# Nanobody design against a GNAT family acetyltransferase

The target is a GNAT family acetyltransferase from Eubacteriales.

Target sequence: MNIERNGLTWEIFDSIRRYADMQIYEKTDIIEALKNTLYSVVIYDRKKPVAIGRIVGDGRIAFFIKDVVVHPDYRNKHVGTMVVNELLDYIESCCCENPYIGLMAMPHTEEFYEKFGFIARPTERYGAGMICLNRRKV

Starting nanobody, numbered sequentially along the chain: EVQLVESGGGLVQPGGSLRLSCAASGGTSGFYRMGWFRQAPGKEREFVAAIAMSTGYTAYADSVKGRFTISADNSKNTAYLQMNSLKPEDTAVYYCAKGLSENFRDWGQGTLVTVSS

Computed backbone of the complex, before any changes:
């Protein structure tokens, strides 16, 4: 399998999310989001994109891992591990001493991320993650 | 800059035990993994064990499962490798490593473990 860095296109983003039965975004929104993406990876099996992941953030202090998506036929083949390793490698290359690295895990994927050292919240020290749905934040 | 200092290597008889230590200093955050790799003469460096310092999650090479135990003391930024039931094939230079991913960035100088009669 081959790794392409900073090669995530709107076509690949849209395609792999459709295979994974995820929420679909308009082409123009995807293009704009990718312009503001700090780093991305695409994993290929030959010429077929089979996994993606990306980072949004400031490149120094705060990094949020987004859109770690593996094609359903490639799950349990360590492809998700390849994506997360590449994203963490990038963060390590540019982060400050104590960066803030976060993500929102899909249900039942928490143990996968805990293997990398991500702490599921809330804990005694760290409050819950908070999201807002069904509201426009503009 | 990160520095990794290994200790605990030496000569031991087959069936014996050793405990390796690796202390990390400089540039250390709370979010990282520590691991042990080994390299025997004429062979490629191979993975032995790793621990996620924040969660305590461990991983082992099949060749050492049940015999080796990795542990951590976060207050000292130190990982330990308890090696039991040592075999001649465990003879190698053992390297400590640290990084955010499984592609460890920082490496120690190594400590020699010799298992011989």
């Amino acid at each position: 399998m081959n790794i392409e860095r900073n090669g995530l296109t709107w076509e690949i983003f849209d395609s792999i999310r459709r295979y994974a039965d995820m929420q679909i975004y308009e082409k123009t929104d995807i293009i704009e989001a990718l312009k503001n993406t700090l780093y991305s990876v695409v994993i290929y099996d030959r010429k077929k994109p089979v996994a993606i992941g990306r980072i949004v953030g400031d490149g120094r202090i705060a990094f949020f891992i987004k859109d770690v998506v593996v094609h359903p036929d490639y799950r349990n083949k360590h492809v998700g591990t390849m994506v997360v390793n590449e994203l963490l490698d990038y963060i390590e290359s540019c982060c400050c001493e104590n960066p803030y690295i976060g993500l929102m895990a899909m249900p039942h994927t928490e143990e996968f991320y805990e293997k990398f050292g991500f702490i599921a919240r809330p804990t005694e020290r760290y409050g819950a993650g908070m999201i807002c749905l069904n509201r426009r934040k503009v | 800059e990160v520095q990794l200092v290994e200790s605990g290597g030496g000569l031991v008889q087959p069936g014996g035990s050793l405990r390796l230590s690796c202390a990390a200093s400089g540039g250390t955050s709370g979010f990282y993994r520590m691991g042990w790799f080994r390299q025997a003469p004429g062979k490629e460096r191979e993975f032995v064990a790793a621990i996620a310092m924040s969660t305590g999650y461990t991983a082992y090479a099949d060749s050492v499962k049940g015999r080796f135990t990795i542990s951590a003391d976060n207050s000292k930024n130190t990982a330990y490798l308890q090696m039991n039931s040592l075999k001649p094939e465990d003879t190698a230079v053992y390297y400590c490593a640290k990084g955010l991913s499984e592609n460890f960035r920082d490496w120690g100088q190594g400590t020699l473990v010799t298992v011989s009669s």

All structures and changes in binding described here are computed predictions, not laboratory measurements.

## G26->P and E102->D

The binder's G26, in CDR1, has no lasting contact with the target. E102, in CDR3, rests against the target's helical N85 and hydrogen bonds to it through both backbone and side chain.

The mutant ranks higher than the starting design and becomes the incumbent. P26 stays off the target, while D102 keeps the same links to N85. Nearby, binder R105 gains a salt bridge to target D89, and binder S101 trades its hydrogen bond to D89 for packing. Binder R33 loses its bond to the backbone of target K115. The shorter acid may settle CDR3 against the helix, or proline may stiffen CDR1, but the two effects cannot be separated.

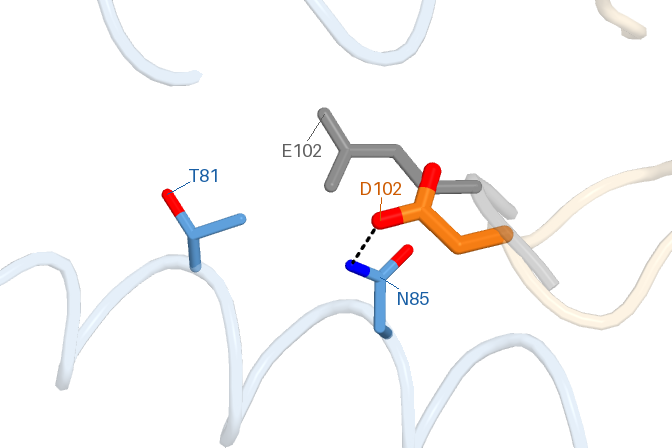
E102->D beside target T81 and N85, with the old side chain in gray, the new one in orange and target residues in blue. Dashes in these pictures mark polar contacts in a single prediction; only those that persist from model to model count as bonds in the text.

## Y57->V and L100->V

In CDR2, the binder's Y57 lies against target K115. In CDR3, L100 touches target E92 and holds it with a backbone hydrogen bond.

Computed binding goes down sharply, and the incumbent stays. The mutant cannot be placed reliably on the target, so there are no new contacts to read. Valine is short and branches next to the backbone, which could cost reach or distort either loop.

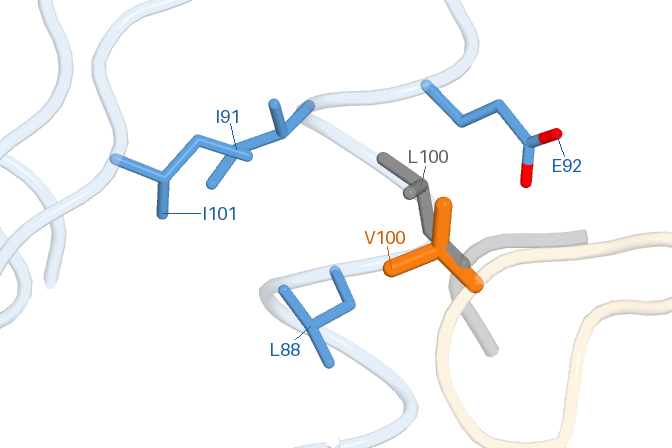
L100->V laid onto the earlier design's pose, with target L88, I91, E92 and I101.

## F31->L

The binder's F31, in CDR1, sits on a largely hydrophobic patch formed by target L88, I101, G117 and F118.

The mutant ranks about level with the incumbent, so F31 is retained. Leucine touches the same residues, which suggests that this patch does not require an aromatic ring.

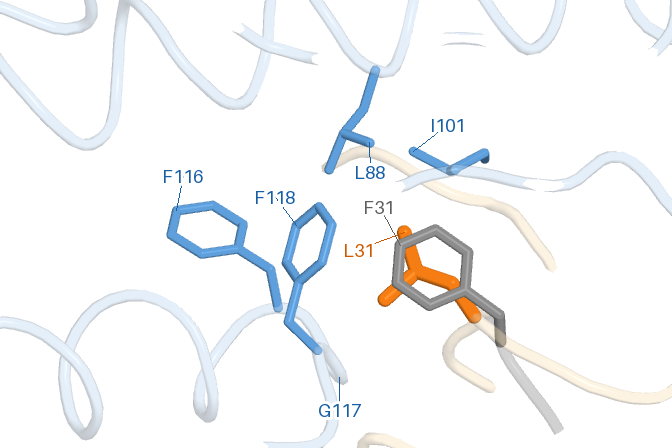
F31->L among target L88, I101, F116, G117 and F118.

## S29->Y and L100->A

The binder's S29, in CDR1, makes a backbone hydrogen bond to N98 in a target loop. Binder L100 bonds to and leans on target E92.

This pair ranks lower and is dropped. Y29 lies against N98 without the hydrogen bond, while A100 keeps both kinds of contact with E92. Binder S101 regains its bond to target D89 but stops packing against L88 and D89. Either the lost bond at 29 or the reduced nonpolar bulk at 100 could be responsible.

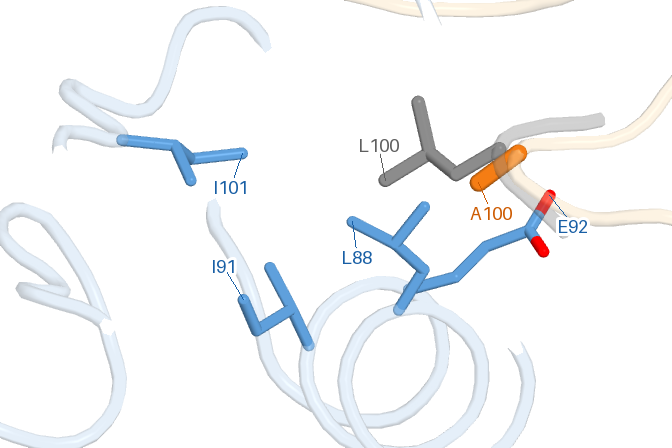
L100->A with target L88, I91, E92 and I101.

## G99->T

The binder's G99, at the start of CDR3, only grazes target E92.

With threonine here, the mutant ranks far below the incumbent and is discarded. No dependable bound arrangement emerges. Since glycine contributes so little contact, its value probably lies in the backbone angles it allows or the room it leaves for the loop.

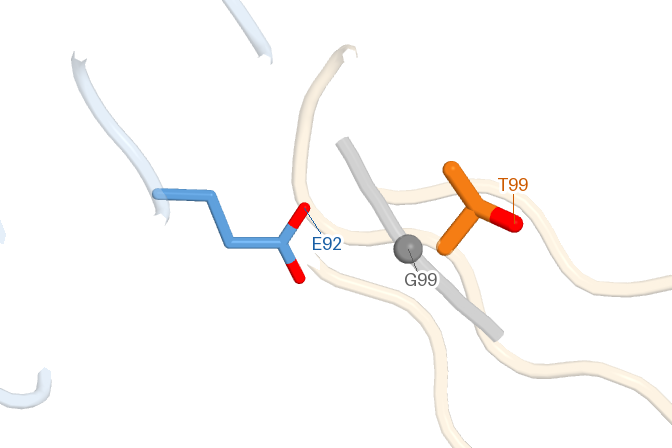
G99->T laid onto the earlier design's pose, next to target E92.

## T55->N

In CDR2, the binder's T55 hydrogen bonds to the backbone of target E114 and rests against E114 and G117.

Computed binding goes up, and N55 joins the incumbent. Asparagine keeps the E114 bond and the G117 contact, and it also bonds to the backbone of target F118. Its amide can both donate and accept hydrogen bonds, which likely suits the exposed backbone where this helix gives way to a loop.

Elsewhere, binder S29 now packs against target N98, binder S101 exchanges packing on target L88 and D89 for a hydrogen bond to D89, and binder R105 loses its salt bridge to D89.

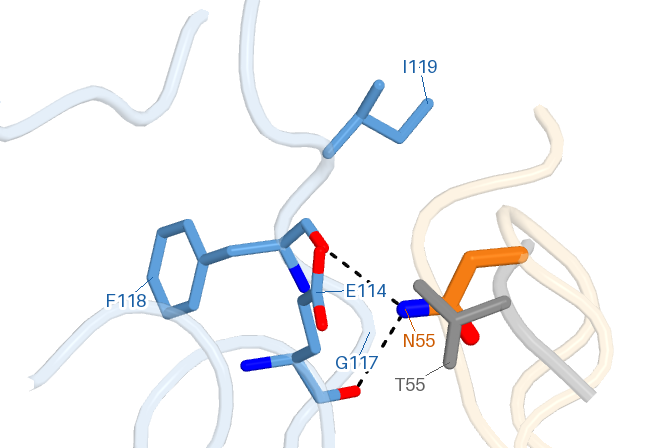
T55->N beside target E114, G117, F118 and I119.

## R105->Y

The binder's R105, late in CDR3, lies along target E92 and S93 on an acidic helix face.

Computed binding goes down steeply, so arginine stays. Y105 hydrogen bonds to target D89 and touches D89 and E92, and binder L100 picks up contact with target I91. These additions apparently cannot replace a positive charge among the acids, especially with the binder's own D106 close to E92.

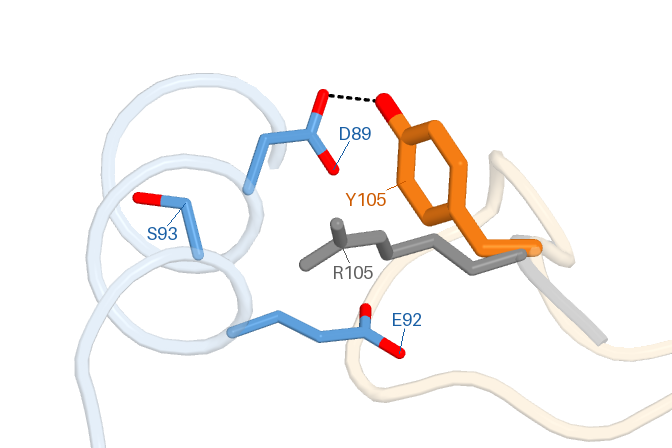
R105->Y with target D89, E92 and S93.

## S54->N and R105->P

The binder's S54, in CDR2, hydrogen bonds to the backbone of target G117 and touches I119. Binder R105 again starts out against target E92 and S93.

The mutant ranks lower, and neither edit is kept. N54 reproduces the serine's contacts, whereas P105 touches E92 but no longer S93. Losing the positive charge is a plausible cause, in line with the tyrosine mutant, although a contribution from N54 cannot be excluded.

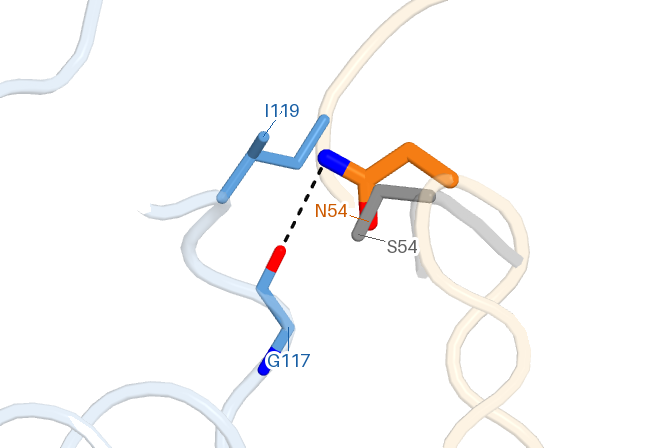
S54->N next to target G117 and I119.

## L100->M

The binder's L100 engages only target E92, through packing and a backbone hydrogen bond.

The methionine mutant ranks higher and takes over as the incumbent. M100 preserves both interactions and also reaches target I101, a strand residue in the patch under binder F31. A longer, unbranched side chain probably threads into nonpolar space that leucine cannot fill.

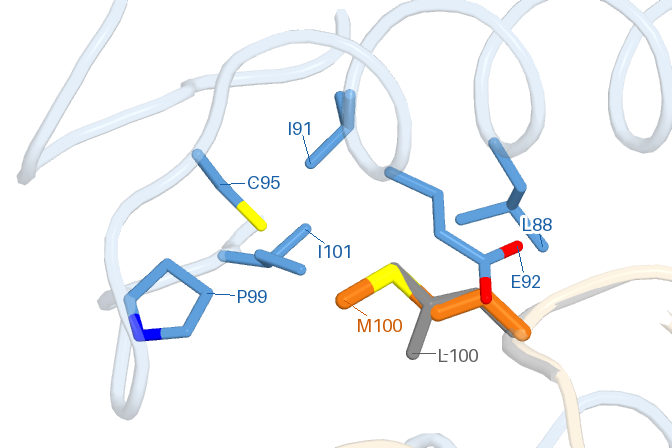
L100->M among target L88, I91, E92, C95, P99 and I101.

## G99->K

This edit puts a long, positive side chain at binder G99, which has only a glancing contact with target E92.

Computed binding goes down, and glycine remains. K99 forms salt bridges with target D89 and E92, binder Y32 meets E92, and binder R33 bonds to the backbone of target K115. However, binder R105 loses its packing on E92 and S93, and binder D102 loses its side-chain bond to target N85. Lysine seems to compete for a site that arginine already serves, and like threonine it may disturb a loop shape that depends on glycine.

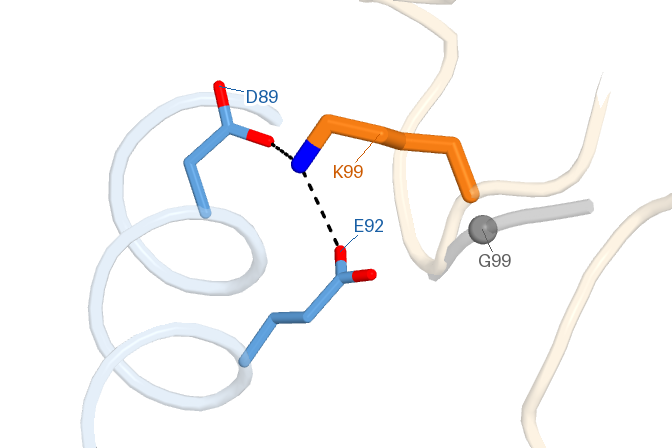
G99->K with target D89 and E92.

## F31->V

In the incumbent, binder F31 covers target L88, I101, F116, G117 and F118.

Computed binding is essentially unchanged, and the edit is not adopted. V31 touches only target P99 and I101, while binder Y32 gains contact with target E92. These new contacts may offset the smaller footprint, or full coverage of the patch may be unnecessary.

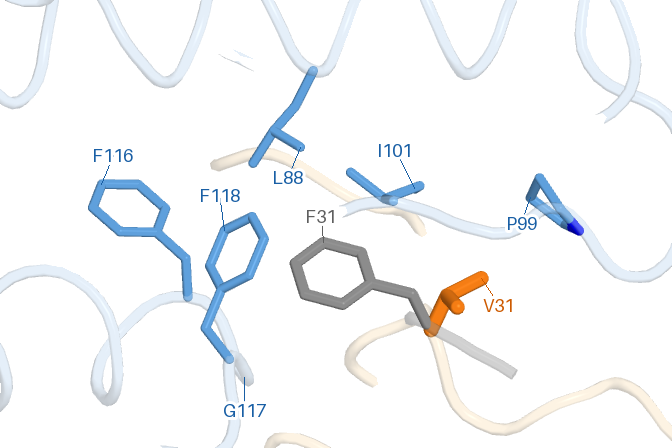
F31->V with target L88, P99, I101, F116, G117 and F118.

## S101->W

The binder's S101, in the middle of CDR3, sits against target N85 and hydrogen bonds to D89.

The mutant ranks far lower, leaving the incumbent in place. W101 touches target N85 and F116 but does not bond to D89. Binder M100 loses both its backbone bond to target E92 and its reach to target I101, and binder R105 leaves S93 while gaining a salt bridge to D89. The bulky indole probably levers the loop out of its seat on the helix.

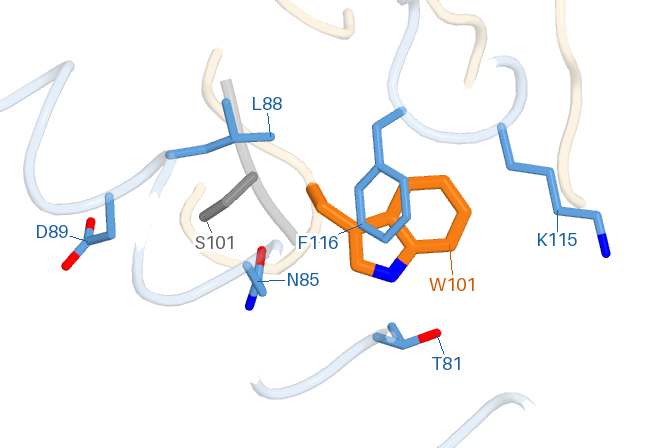
S101->W among target T81, N85, L88, D89, K115 and F116.

## Y57->L and R105->S

Binder Y57 now lies against target E114 and K115. Binder R105 forms a salt bridge with target E92, bonds to the backbone of D89 and E92, and rests on E92 and S93.

Computed binding goes down by a wide margin, and both edits are rejected. The prediction gives no trustworthy placement for this mutant. Serine has neither arginine's charge nor its reach, which fits the other results at 105, but removing the tyrosine may matter as well.

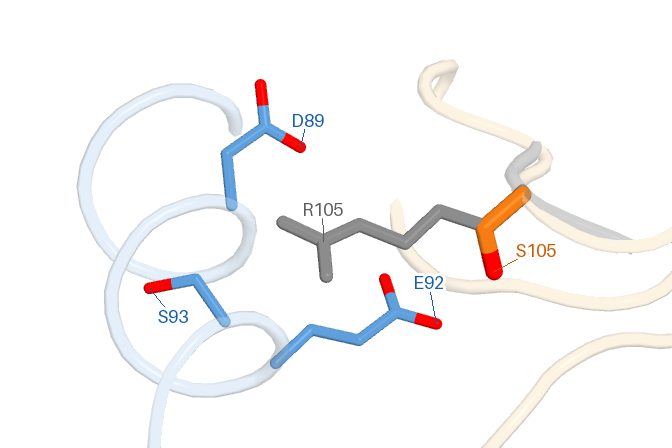
R105->S laid onto the earlier design's pose, with target D89, E92 and S93.

## S101->T and D102->E

These CDR3 neighbors both touch target N85. Binder S101 also hydrogen bonds to target D89, while binder D102, here returned to its starting glutamate, bonds to N85 through backbone and side chain.

The incumbent holds, as the mutant ranks lower. T101 keeps the D89 bond and packs against target L88 and D89 instead of N85, while E102 has no persistent target contact. Binder R33 regains its bond to the target K115 backbone, and binder D106 is no longer close to target E92. Releasing N85 is the likely cost. Glutamate engages N85 in the starting design, so that loss cannot simply be assigned to E102.

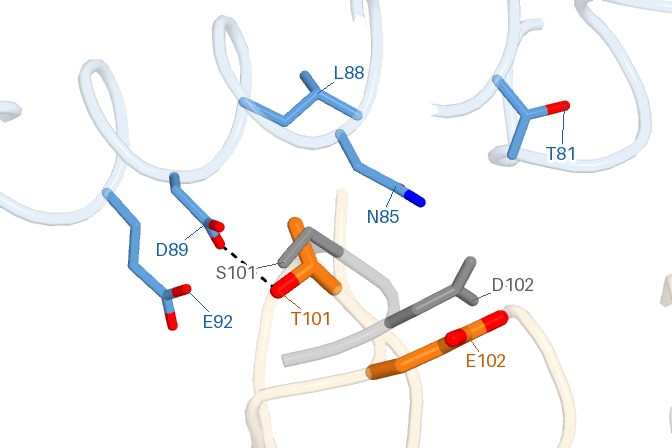
S101->T and D102->E beside target T81, N85, L88, D89 and E92.

## F31->M

A flexible thioether side chain replaces the ring of binder F31, which contacts target L88, I101, F116, G117 and F118.

Computed binding goes down, so phenylalanine is kept. M31 touches the same residues, and the contacts do not explain why it fares worse when leucine and valine are tolerated.

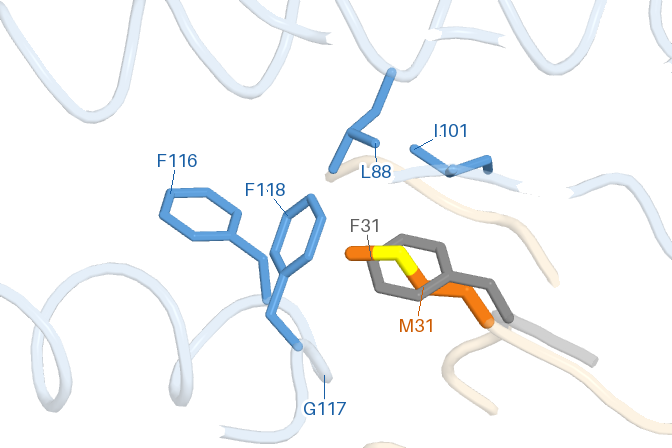
F31->M among target L88, I101, F116, G117 and F118.

## G27->K

The binder's G27, in CDR1, just brushes E97 in a target loop.

The mutant ranks about the same, and the incumbent is unchanged. K27 also makes only marginal contact with E97 and forms no salt bridge. The lysine probably remains in solvent, where a nearby opposite charge offers little.

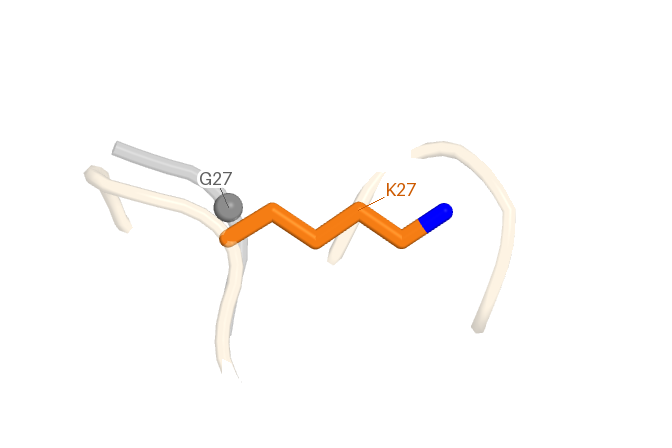
G27->K, with no target residue close enough to be drawn.

## The final design and what the predictions favor

The best design carries G26->P, T55->N, L100->M and E102->D. It ranks far higher than the start, and its interface is predicted with moderate confidence.

Final sequence: EVQLVESGGGLVQPGGSLRLSCAASPGTSGFYRMGWFRQAPGKEREFVAAIAMSNGYTAYADSVKGRFTISADNSKNTAYLQMNSLKPEDTAVYYCAKGMSDNFRDWGQGTLVTVSS

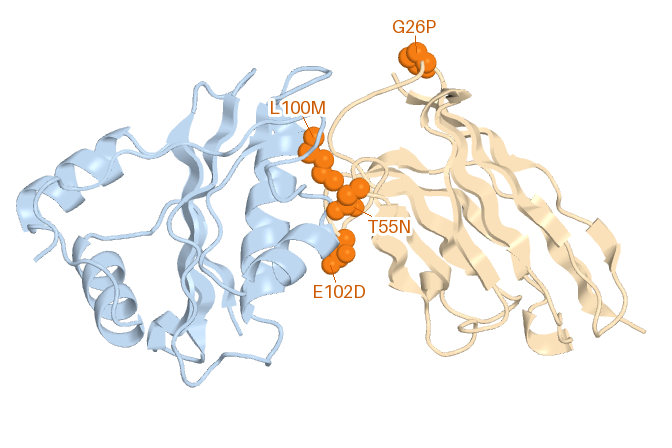
The whole final complex, with the target in pale blue, the binder in pale orange and side chains that differ from the start as orange spheres.

The predictions favor a CDR3 fitted closely to the target helix that bears N85, D89 and E92. On the binder, that means glycine at 99, a long, flexible hydrophobic side chain at 100 to reach target I101, a small hydrogen-bonding residue at 101, and arginine at 105 beside the acids. Binder D102 holds target N85, although its predicted benefit is seen only together with P26. Binder N103 bonds to target D89, and binder D106 sits near the like charge of target E92, but neither position has been varied.

In CDR2, the predictions favor compact polar side chains, S54 and N55, that bond to the target backbone at E114, G117 and F118. Binder Y57 is prudent to keep, though it has only been replaced alongside other edits. In CDR1, position 31 meets the hydrophobic patch about equally well with phenylalanine, leucine or valine, and less well with methionine.

For computed binding, the other changes to avoid in the binder are adding a side chain at 99, placing bulk at 101 and removing the charge at 105. New salt bridges or extra packing are not expected to help when they displace the contacts that CDR3 already makes.